# An antibody on the strands and helices of a Roadblock protein

The surface this binder covers is a set of beta strands, with helices on either side and loops around the rim. It belongs to a Roadblock/LAMTOR2 domain-containing protein from Nitrosotalea. The binder is an antibody Fv, made of heavy-chain (HC) and light-chain (LC) variable domains.

Target sequence: MEIDPKIRFATIFDMTGQVLFSAHREGVVNLLSPEESQKSLHLAINAWKSRNEVSDKIGKGKYALVEYEKLKRITMPLDSEHILYITTDVEADHGPIIYRALRLKHDALHTPEGMP

Starting binder: VH: QVQLVQSGAEVKKPGASVKVSCKASGYIPRSSQASWVRQAPGQGIEWMGWIIAKFGLFNYAQKVQGRVTMTTDRSTSTAYMDLRSLRSDDTAVYYCARGLKGKEPGSNELFTMAVWGQGTTVTVSS VL: DVVMTQSPLSLPVTLGQPASISCRSSQSLMDQFGNILLNWFQQRPGQSPRRLIYKASNRASGVPDRFSGSGSGTDFTLKISRVEAEDVGFYYCMQNYSQPKTFGGGTKVEIK

The predicted pose of the binder on its target:
């Protein structure tokens, strides 16, 4: 997996808030405290639960983007139990990052197991 | 208790390819990470990469980028590591490791090196 | 790449006595959620590695309570409270913070 140089870190967590995977850009310092980051993670979980409640009417949510003055945050469900959580530098072009992530998810769901 | 059984030792010439298999004796979820490392004779452990087949995610060490492909086969619960264009410095014992589903609610070890195979010796010599 | 430095390289120990192994990383291994992404592995002679400690201080399933991990930031320690004969072998730390994943050089524990 090739990481966009503007991605600060990428994380996969489950719906209970347990962090299962992390990839951090070397040398990047965290802007939030661990407590603030945990709160943000749980808010993301609750938001996706709410989005899933209306999916029968307007379809499944694909991603959410929150752009702050100092960073961007992207969340995307990988399956019913896992969420991909990405932060980027504010100058990152989030469009290609989001499309790449969605394409990788789509290809994994529609490609026979064992194909990279 | 899940056990990982790897394929047998291989002797190869430079320029050939090797495909090492790693079969689980029990259930391994598709979201489980399959990791590969190697250990050259008398040396420490070198990370080669991992794959999480369910999500189409993988990451290969730069030293083997372009020469390695990691795959899984759900029907046989087997992970594979295919290393091409072998060199003499690829001589090593190759280990697989898999993540496992945690036993407690919220305890999830799917993306770790929780259980290891016995190792596969690959010797590359002219 | 994150460099992991272990010391000592060789640790002769007396049965029943404590042992301590150090690991230092070239940068902090604390993620944004406060997890310290350091693992310890044991490799007994002629065997494959096994995981002892994850997230710096948590024992893996089936690991005896005589093994403990500690540390924060860049300095980490694996302790064996009372060494047994079966503890002979190599011990490795590994960071799981950034890619590529990197291992320390190993510490050989042997009975004197």
């Amino acid at each position: 997996m090739e990481i966009d140089p503007k991605i600060r870190f990428a994380t996969i967590f489950d719906m209970t808030g347990q962090v299962l995977f992390s990839a951090h850009r070397e040398g990047v310092v965290n802007l939030l405290s661990p407590e603030e980051s945990q709160k943000s993670l749980h808010l993301a979980i609750n938001a996706w639960k709410s989005r899933n409640e209306v999916s029968d009417k307007i379809g499944k949510g694909k991603y959410a983007l929150v752009e702050y003055e100092k960073l961007k945050r992207i969340t995307m469900p990988l399956d019913s139990e896992h969420i991909l959580y990405i932060t980027t530098d504010v100058e990152a072009d989030h469009g290609p990052i989001i499309y790449r992530a969605l394409r990788l998810k789509h290809d994994a769901l529609h490609t026979p197991e064992g194909m990279p | 208790q899940v056990q990982l059984v790897q394929s047998g030792a291989e002797v190869k010439k430079p320029g050939a390819s090797v495909k090492v298999s790693c079969k689980a004796s029990g259930y391994i979820p598709r979201s489980s990470q399959a990791s590969w490392v190697r250990q050259a004779p008398g040396q420490g452990i070198e990370w080669m990469g991992w794959i999480i087949a369910k999500f189409g995610l993988f990451n290969y060490a730069q030293k083997v980028q372009g020469r390695v492909t990691m795959t899984t086969d759900r029907s046989t619960s087997t992970a594979y590591m295919d290393l091409r264009s072998l060199r003499s410095d690829d001589t090593a014992v190759y280990y697989c490791a898999r993540g496992l589903k945690g036993k407690e609610p919220g305890s999830n070890e799917l993306f770790t090196m929780a259980v290891w195979g016995q190792g596969t010796t690959v010797t590359v010599s002219s | 790449d994150v460099v992991m430095t272990q010391s000592p390289l060789s640790l002769p120990v007396t049965l029943g006595q404590p042992a301590s192994i150090s690991c230092r990383s070239s940068q902090s291994l604390m993620d944004q959620f406060g997890n310290i992404l350091l693992n310890w592995f044991q490799q007994r002679p002629g065997q494959s590695p096994r995981r002892l400690i994850y997230k710096a201080s948590n024992r893996a399933s089936g690991v005896p309570d005589r093994f403990s991990g500690s540390g924060s930031g860049t300095d980490f320690t694996l302790k064996i409270s009372r060494v047994e004969a079966e503890d002979v072998g190599f011990y490795y730390c590994m960071q799981n913070y950034s890619q590529p994943k990197t291992f320390g050089g190993g510490t050989k524990v042997e009975i004197k």

Residues are numbered sequentially along each chain. Binder residues carry HC or LC, and unprefixed residues belong to the target. Every structure here is computed, and every verdict on binding comes from a prediction about the interface, with nothing measured.

In each round, a script makes a pair of swaps in the template, the best design so far.

## LC CDR1 against the helix

Round 1. Introducing LC Gln32Arg + LC Phe33Gln sharply lowers predicted affinity. In the template, LC Gln32 rests against Phe9 and Asn30 and makes a backbone hydrogen bond with Ser37. LC Phe33 lies between Thr11 and Val19 on one side and the helix residues Ser37, Gln38 and Leu41 on the other. The variant cannot be placed reliably, so its contacts are unknown, but a polar amide seems a poor substitute for that ring.

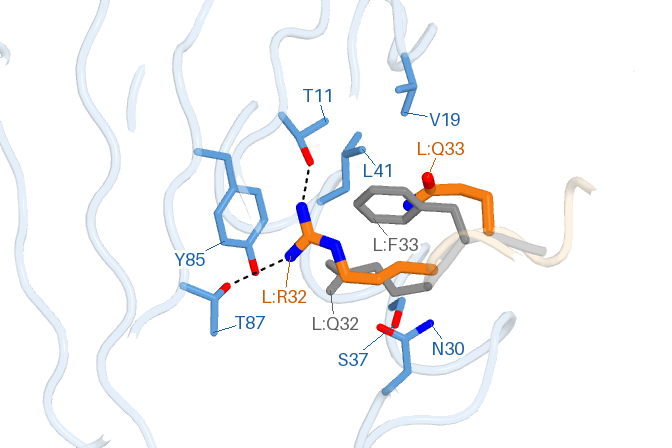
LC Gln32Arg + LC Phe33Gln near the target's Thr11, Val19, Asn30, Ser37 and Leu41, with old side chains gray, new ones orange and target residues blue. These views use one predicted model apiece and draw its polar contacts as dashes; the discussion ignores those that don't recur across predictions.

Round 2. For LC Phe33Ile + LC Leu37Met, the model predicts essentially unaltered binding. LC Ile33 keeps Val19, Ser37 and Gln38 but no longer reaches Thr11 or Leu41. LC Leu37 only grazes the target, and methionine finds no lasting contact. A smaller hydrophobe appears tolerable at LC position 33, though the template stays.

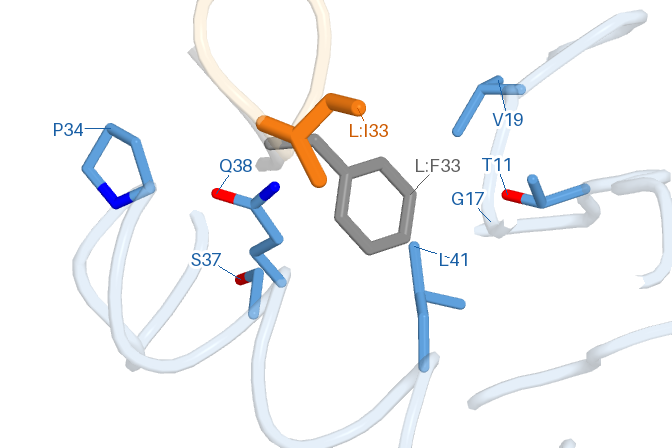
LC Phe33Ile beside the target's Thr11, Val19, Ser37, Gln38 and Leu41.

Round 3. The LC Met30Leu + LC Gln32Glu variant is predicted to bind more tightly than the template. LC Met30 only brushes Asn30, whereas LC Leu30 makes a backbone hydrogen bond with it. LC Glu32, shaped much like glutamine, keeps Phe9 and the bond to Ser37, and now leans on Ser37 instead of Asn30. The loop may sit better, though neither swap can claim the credit alone. Both carry forward.

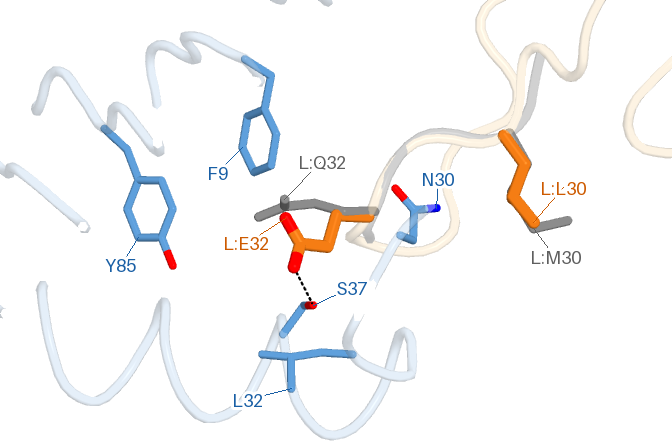
LC Gln32Glu + LC Met30Leu near the target's Phe9, Asn30 and Ser37.

## Around the strand from Gln18 to His24

Round 4. Swapped into the template, LC Lys55Val + LC Gln99Tyr impairs predicted binding. LC position 55, in CDR2, stays clear of the target either way. In CDR3, LC Tyr99 settles against Phe21 and Ala23, which glutamine only skims. That added contact does not explain the loss, and the pair is dropped.

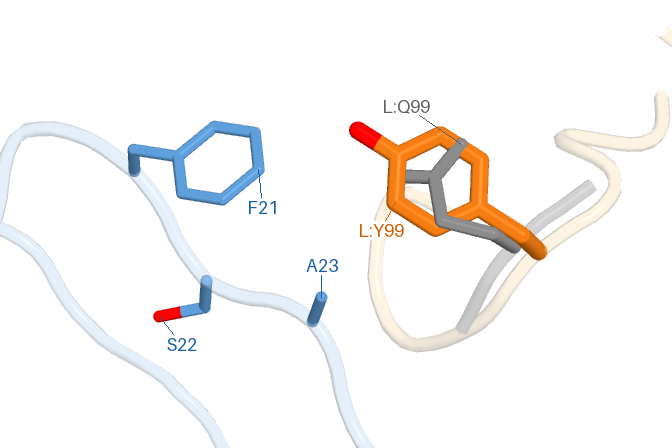
LC Gln99Tyr beside the target's Phe21, Ser22 and Ala23.

Round 5. The expected effect of HC Phe111Arg + LC Asp31Ser on affinity is beneficial. This is surprising, since HC Phe111 in CDR3 lies against Leu20 and Phe21, while the arginine has no stable contact. LC Ser31 keeps the aspartate's backbone hydrogen bond with Asn30, and LC Glu32 gains one with His24. Removing a negative charge next to LC Glu32 may help the loop settle. Both swaps enter the template.

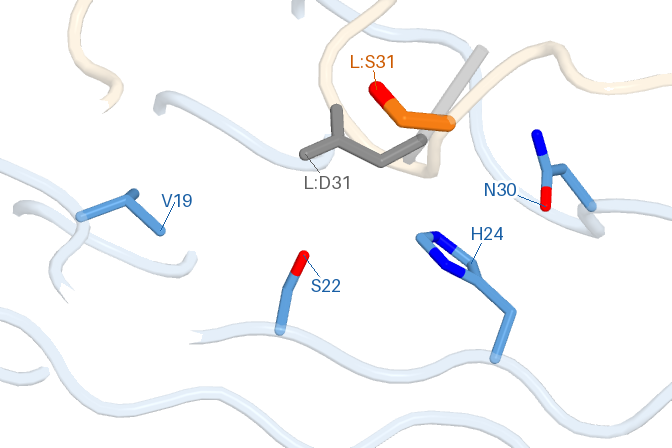
LC Asp31Ser near the target's Val19, Ser22, His24 and Asn30.

Round 6. Introducing HC Arg30Val + HC Gly56Leu leaves predicted affinity about where it is. Neither residue at HC position 30 holds the target in this comparison. HC Leu56 reaches Asp107, Ala108 and Thr111, where glycine offers almost nothing, but neighboring HC Leu57 lets go of Leu104. Gain and loss may cancel, and the template is unchanged.

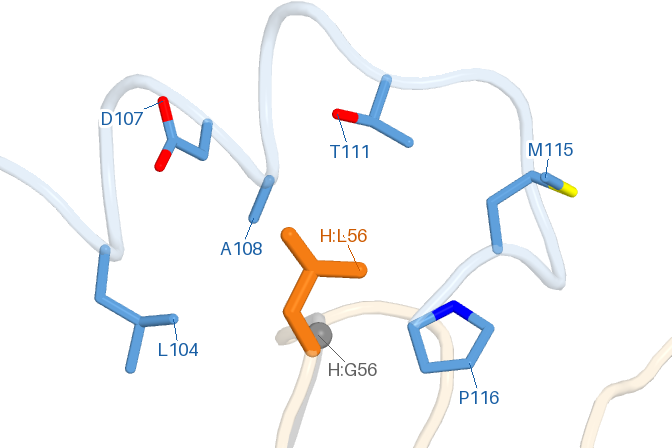
HC Gly56Leu beside the target's Leu104, Asp107, Ala108 and Thr111.

Round 7. For HC Glu109Val + LC Ser31Asp, the model predicts impaired binding. HC Glu109 sits against Val19, which the shorter valine hardly reaches. The restored LC Asp31 still bonds to Asn30, but LC Glu32 loses its backbone bond with His24 and a hydrogen bond to Ser37. A new salt bridge from HC Lys101 to Asp14 does not rescue the pair. The result fits a preference for serine at LC position 31 without isolating it, and the template stays.

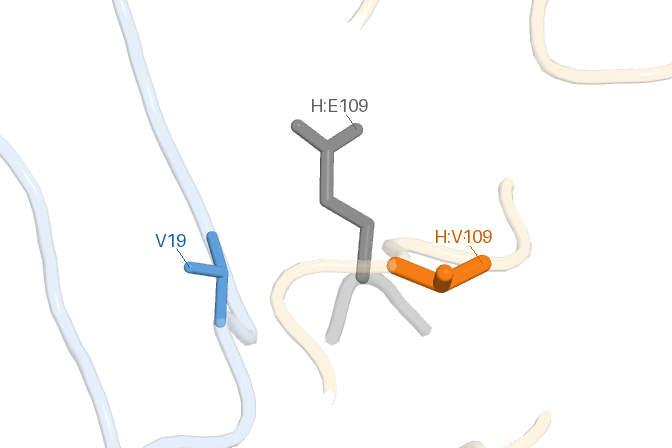
HC Glu109Val next to the target's Val19.

## The tip of LC CDR1 and its surroundings

Round 8. The HC Phe58Val + LC Glu32Phe variant is predicted to bind far less tightly than the template. HC Phe58 has only a glancing contact with Met1, and valine has none. LC Phe32 touches Phe9, His24, Val29 and Asn30 and keeps its backbone bonds, but a ring cannot supply glutamate's side-chain hydrogen bond to Ser37. Bulk seems a poor trade for that polar fit, and the pair is rejected.

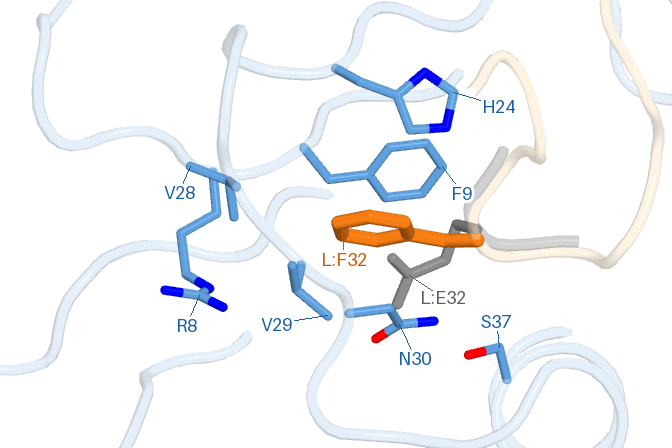
LC Glu32Phe among the target's Phe9, His24, Val29, Asn30 and Ser37.

Round 9. Swapped into the template, HC Ala53Leu + LC Phe33Glu badly weakens predicted binding. HC Leu53 adds only a faint touch on Gly114. LC Glu33 keeps Phe9 and Val19 and hydrogen-bonds to Thr11, but abandons Ser37, Gln38 and Leu41, while LC Glu32 also loosens from Ser37. Putting a charge into a largely hydrophobic pocket is the likely cost. The template keeps LC Phe33.

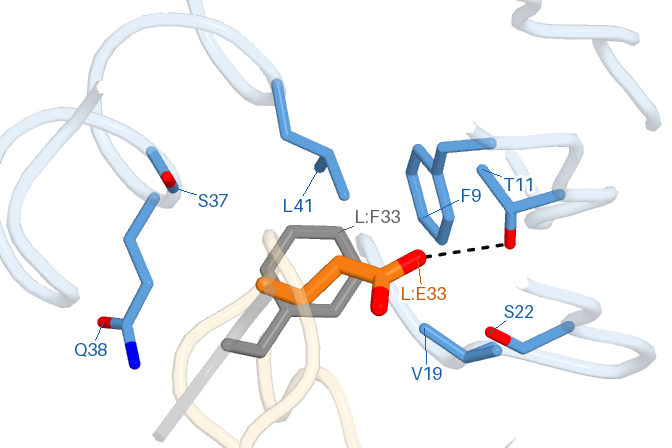
LC Phe33Glu among the target's Phe9, Thr11, Val19, Ser37, Gln38 and Leu41.

Round 10. The expected effect of HC Lys103Tyr + LC Leu30Gln on affinity is detrimental. HC Tyr103 in CDR3 hydrogen-bonds to Asp14 and lies against Gln18, which lysine only grazes. LC position 30 remains at the fringe near Asn30 with either residue. These contacts leave the decline unexplained, and neither swap is kept.

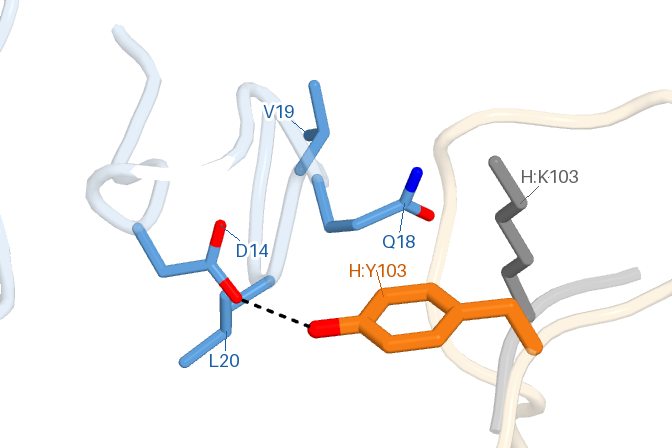
HC Lys103Tyr near the target's Asp14, Gln18, Val19 and Leu20.

## HC CDR2 and LC CDR1 on either side of the sheet

Round 11. Introducing HC Phe55Ser + LC Gln99Leu lowers predicted affinity. HC Phe55 covers Ile12, Leu78 and His82, and the small, polar serine leaves all of them. LC Leu99 firms up a light touch on Ala23. The uncovered hydrophobic patch is the plainest explanation, although round 4 also fares worse with LC Gln99 replaced. The template stands.

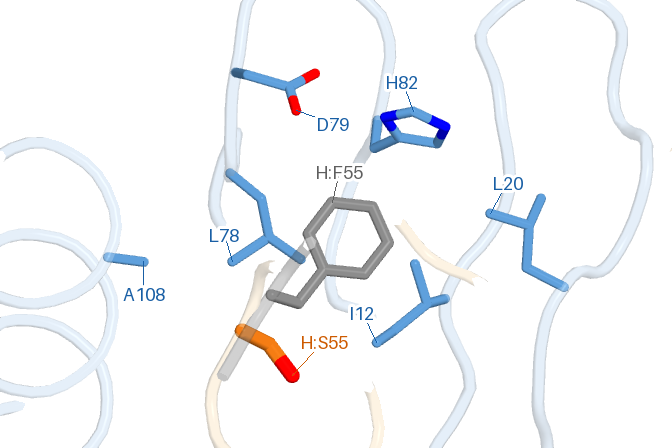
HC Phe55Ser near the target's Ile12, Leu78, His82 and Ala108.

Round 12. For HC Trp50Phe + LC Lys101His, the model predicts improved binding. HC Phe50 meets Phe21 just as tryptophan does, and LC position 101 in CDR3 stays off the target. Elsewhere, HC Leu57 now reaches Phe21 and LC Leu30 regains its bond with Asn30, though LC Asp1 comes close to the like-charged Glu26. The smaller ring may let HC CDR2 close around Phe21. Both swaps carry forward.

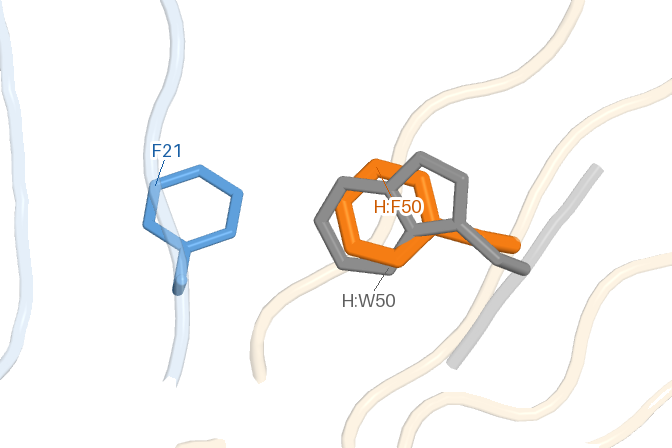
HC Trp50Phe against the target's Phe21.

Round 13. The LC Glu32Thr + LC Ser98Asn variant is predicted to bind much less tightly than the template. The antibody adopts a different pose. LC Thr32 lies against Gln38 and Leu41, without glutamate's links to Phe9, His24 and Ser37, and LC position 98 drifts from near His24 and Glu26 toward Val19. A short, branched residue may be unable to anchor the loop. The pair is discarded.

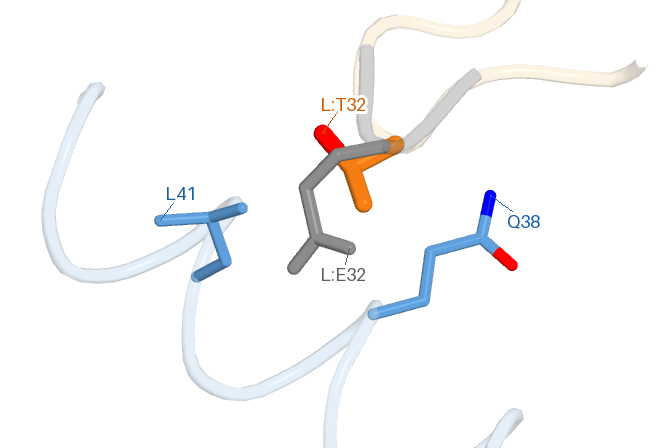
LC Glu32Thr near the target's Gln38 and Leu41, with the old binder laid onto the new pose.

Round 14. Swapped into the template, HC Leu57Val + LC Gly34Ala severely impairs predicted binding. HC Leu57 spans Met1, Phe21 and Leu104, while valine keeps only Phe21. LC Ala34 presses on Pro34, which glycine merely skims, and LC Ser31 loses its bond with Asn30. Lost hydrophobic reach or a crowded, stiffer LC loop could be responsible. Neither swap stays.

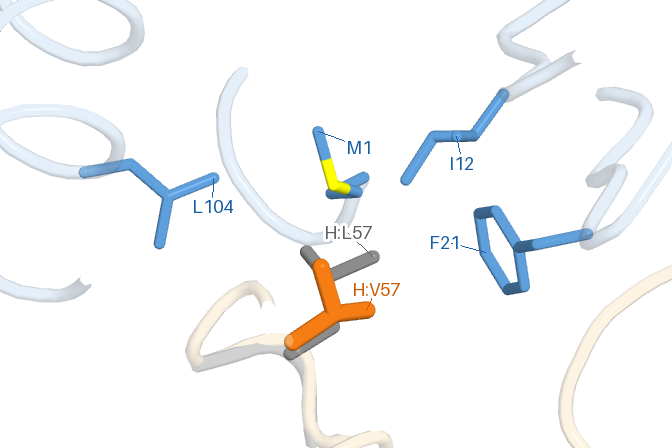
HC Leu57Val among the target's Met1, Ile12, Phe21 and Leu104.

Round 15. The expected effect of HC Lys101His + LC Glu32Lys on affinity is strongly detrimental. HC His101 makes firmer contact with Gln18 than lysine does. LC Lys32 keeps Phe9 and the backbone bonds with His24 and Ser37, but lacks the side-chain bond to Ser37, and both LC Leu30 and LC Ser31 lose their bonds with Asn30. Reversing the charge probably unsettles the loop, echoing the arginine of round 1. The template is retained.

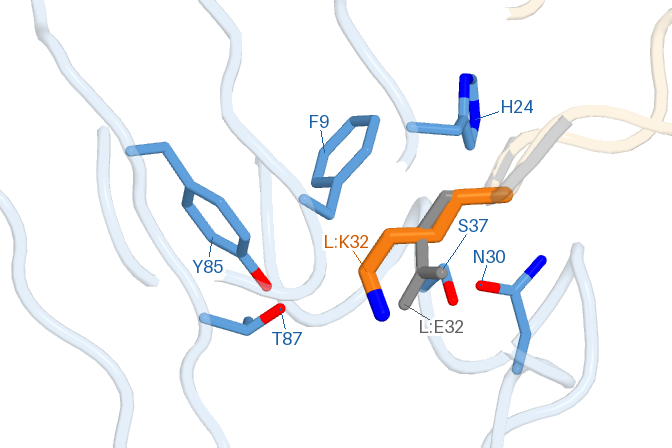
LC Glu32Lys near the target's Phe9, His24, Asn30 and Ser37.

Round 16. Introducing HC Phe55Leu + HC Leu110Thr greatly lowers predicted affinity. HC Leu55 keeps Ile12 and His82 but misses Leu78. HC Leu110 lightly lines the strand from Val19 to Ser22, and threonine loses touch with it. Since the round with serine at HC position 55 suffers less, HC Leu110 may matter more than its light contacts suggest. The pair is dropped.

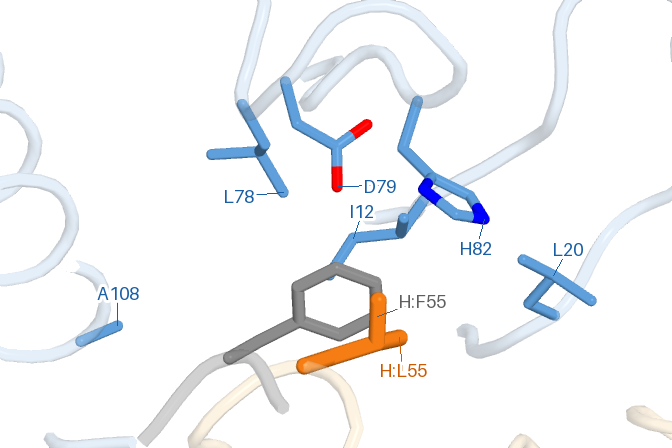
HC Phe55Leu near the target's Ile12, Leu20, Leu78 and His82.

## The whole interface

The best design is the template from round 12, which is predicted to bind far better than the start, with a confidently modelled interface. It carries HC Trp50Phe + HC Phe111Arg + LC Met30Leu + LC Asp31Ser + LC Gln32Glu + LC Lys101His.

Final binder: VH: QVQLVQSGAEVKKPGASVKVSCKASGYIPRSSQASWVRQAPGQGIEWMGFIIAKFGLFNYAQKVQGRVTMTTDRSTSTAYMDLRSLRSDDTAVYYCARGLKGKEPGSNELRTMAVWGQGTTVTVSS VL: DVVMTQSPLSLPVTLGQPASISCRSSQSLLSEFGNILLNWFQQRPGQSPRRLIYKASNRASGVPDRFSGSGSGTDFTLKISRVEAEDVGFYYCMQNYSQPHTFGGGTKVEIK

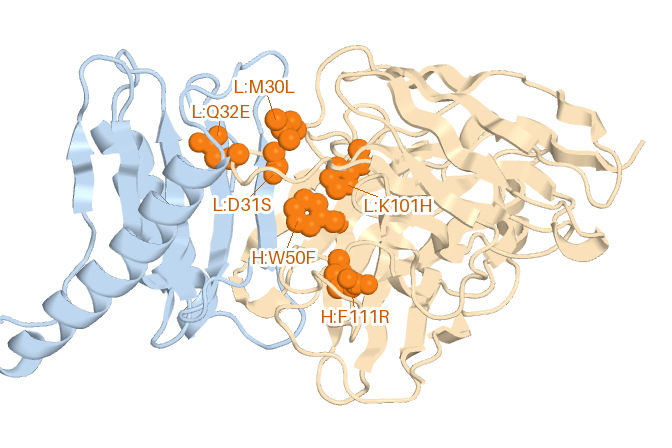
The final complex, with the target pale blue, the binder pale orange and side chains that differ from the start as orange spheres.

Because every swap has a partner, the lessons for single positions are inferences. In LC CDR1, the predictions favor glutamate at position 32, against Phe9 and bonded to His24 and Ser37, with neutral serine before it. LC position 33 suits a hydrophobe, phenylalanine or apparently isoleucine, between Val19 and the helix.

In HC CDR2, they favor Phe55 over Ile12, Leu78 and His82, with HC Phe50 and HC Leu57 gathered around Phe21. Untouched supports include LC Tyr97, hydrogen-bonded to His24, and the salt bridge from HC Lys54 to Asp79. HC Arg30 forms another with Glu113 in the final model, though it seems dispensable.

The predictions disfavor positive, aromatic or short branched residues at LC position 32, polar ones at LC position 33, and smaller side chains at HC positions 55 and 57. Extra contacts at the rim bring no predicted gain by themselves in these pairs, so the priority is to keep the hydrophobic patches covered and the hydrogen bonds of LC CDR1 intact.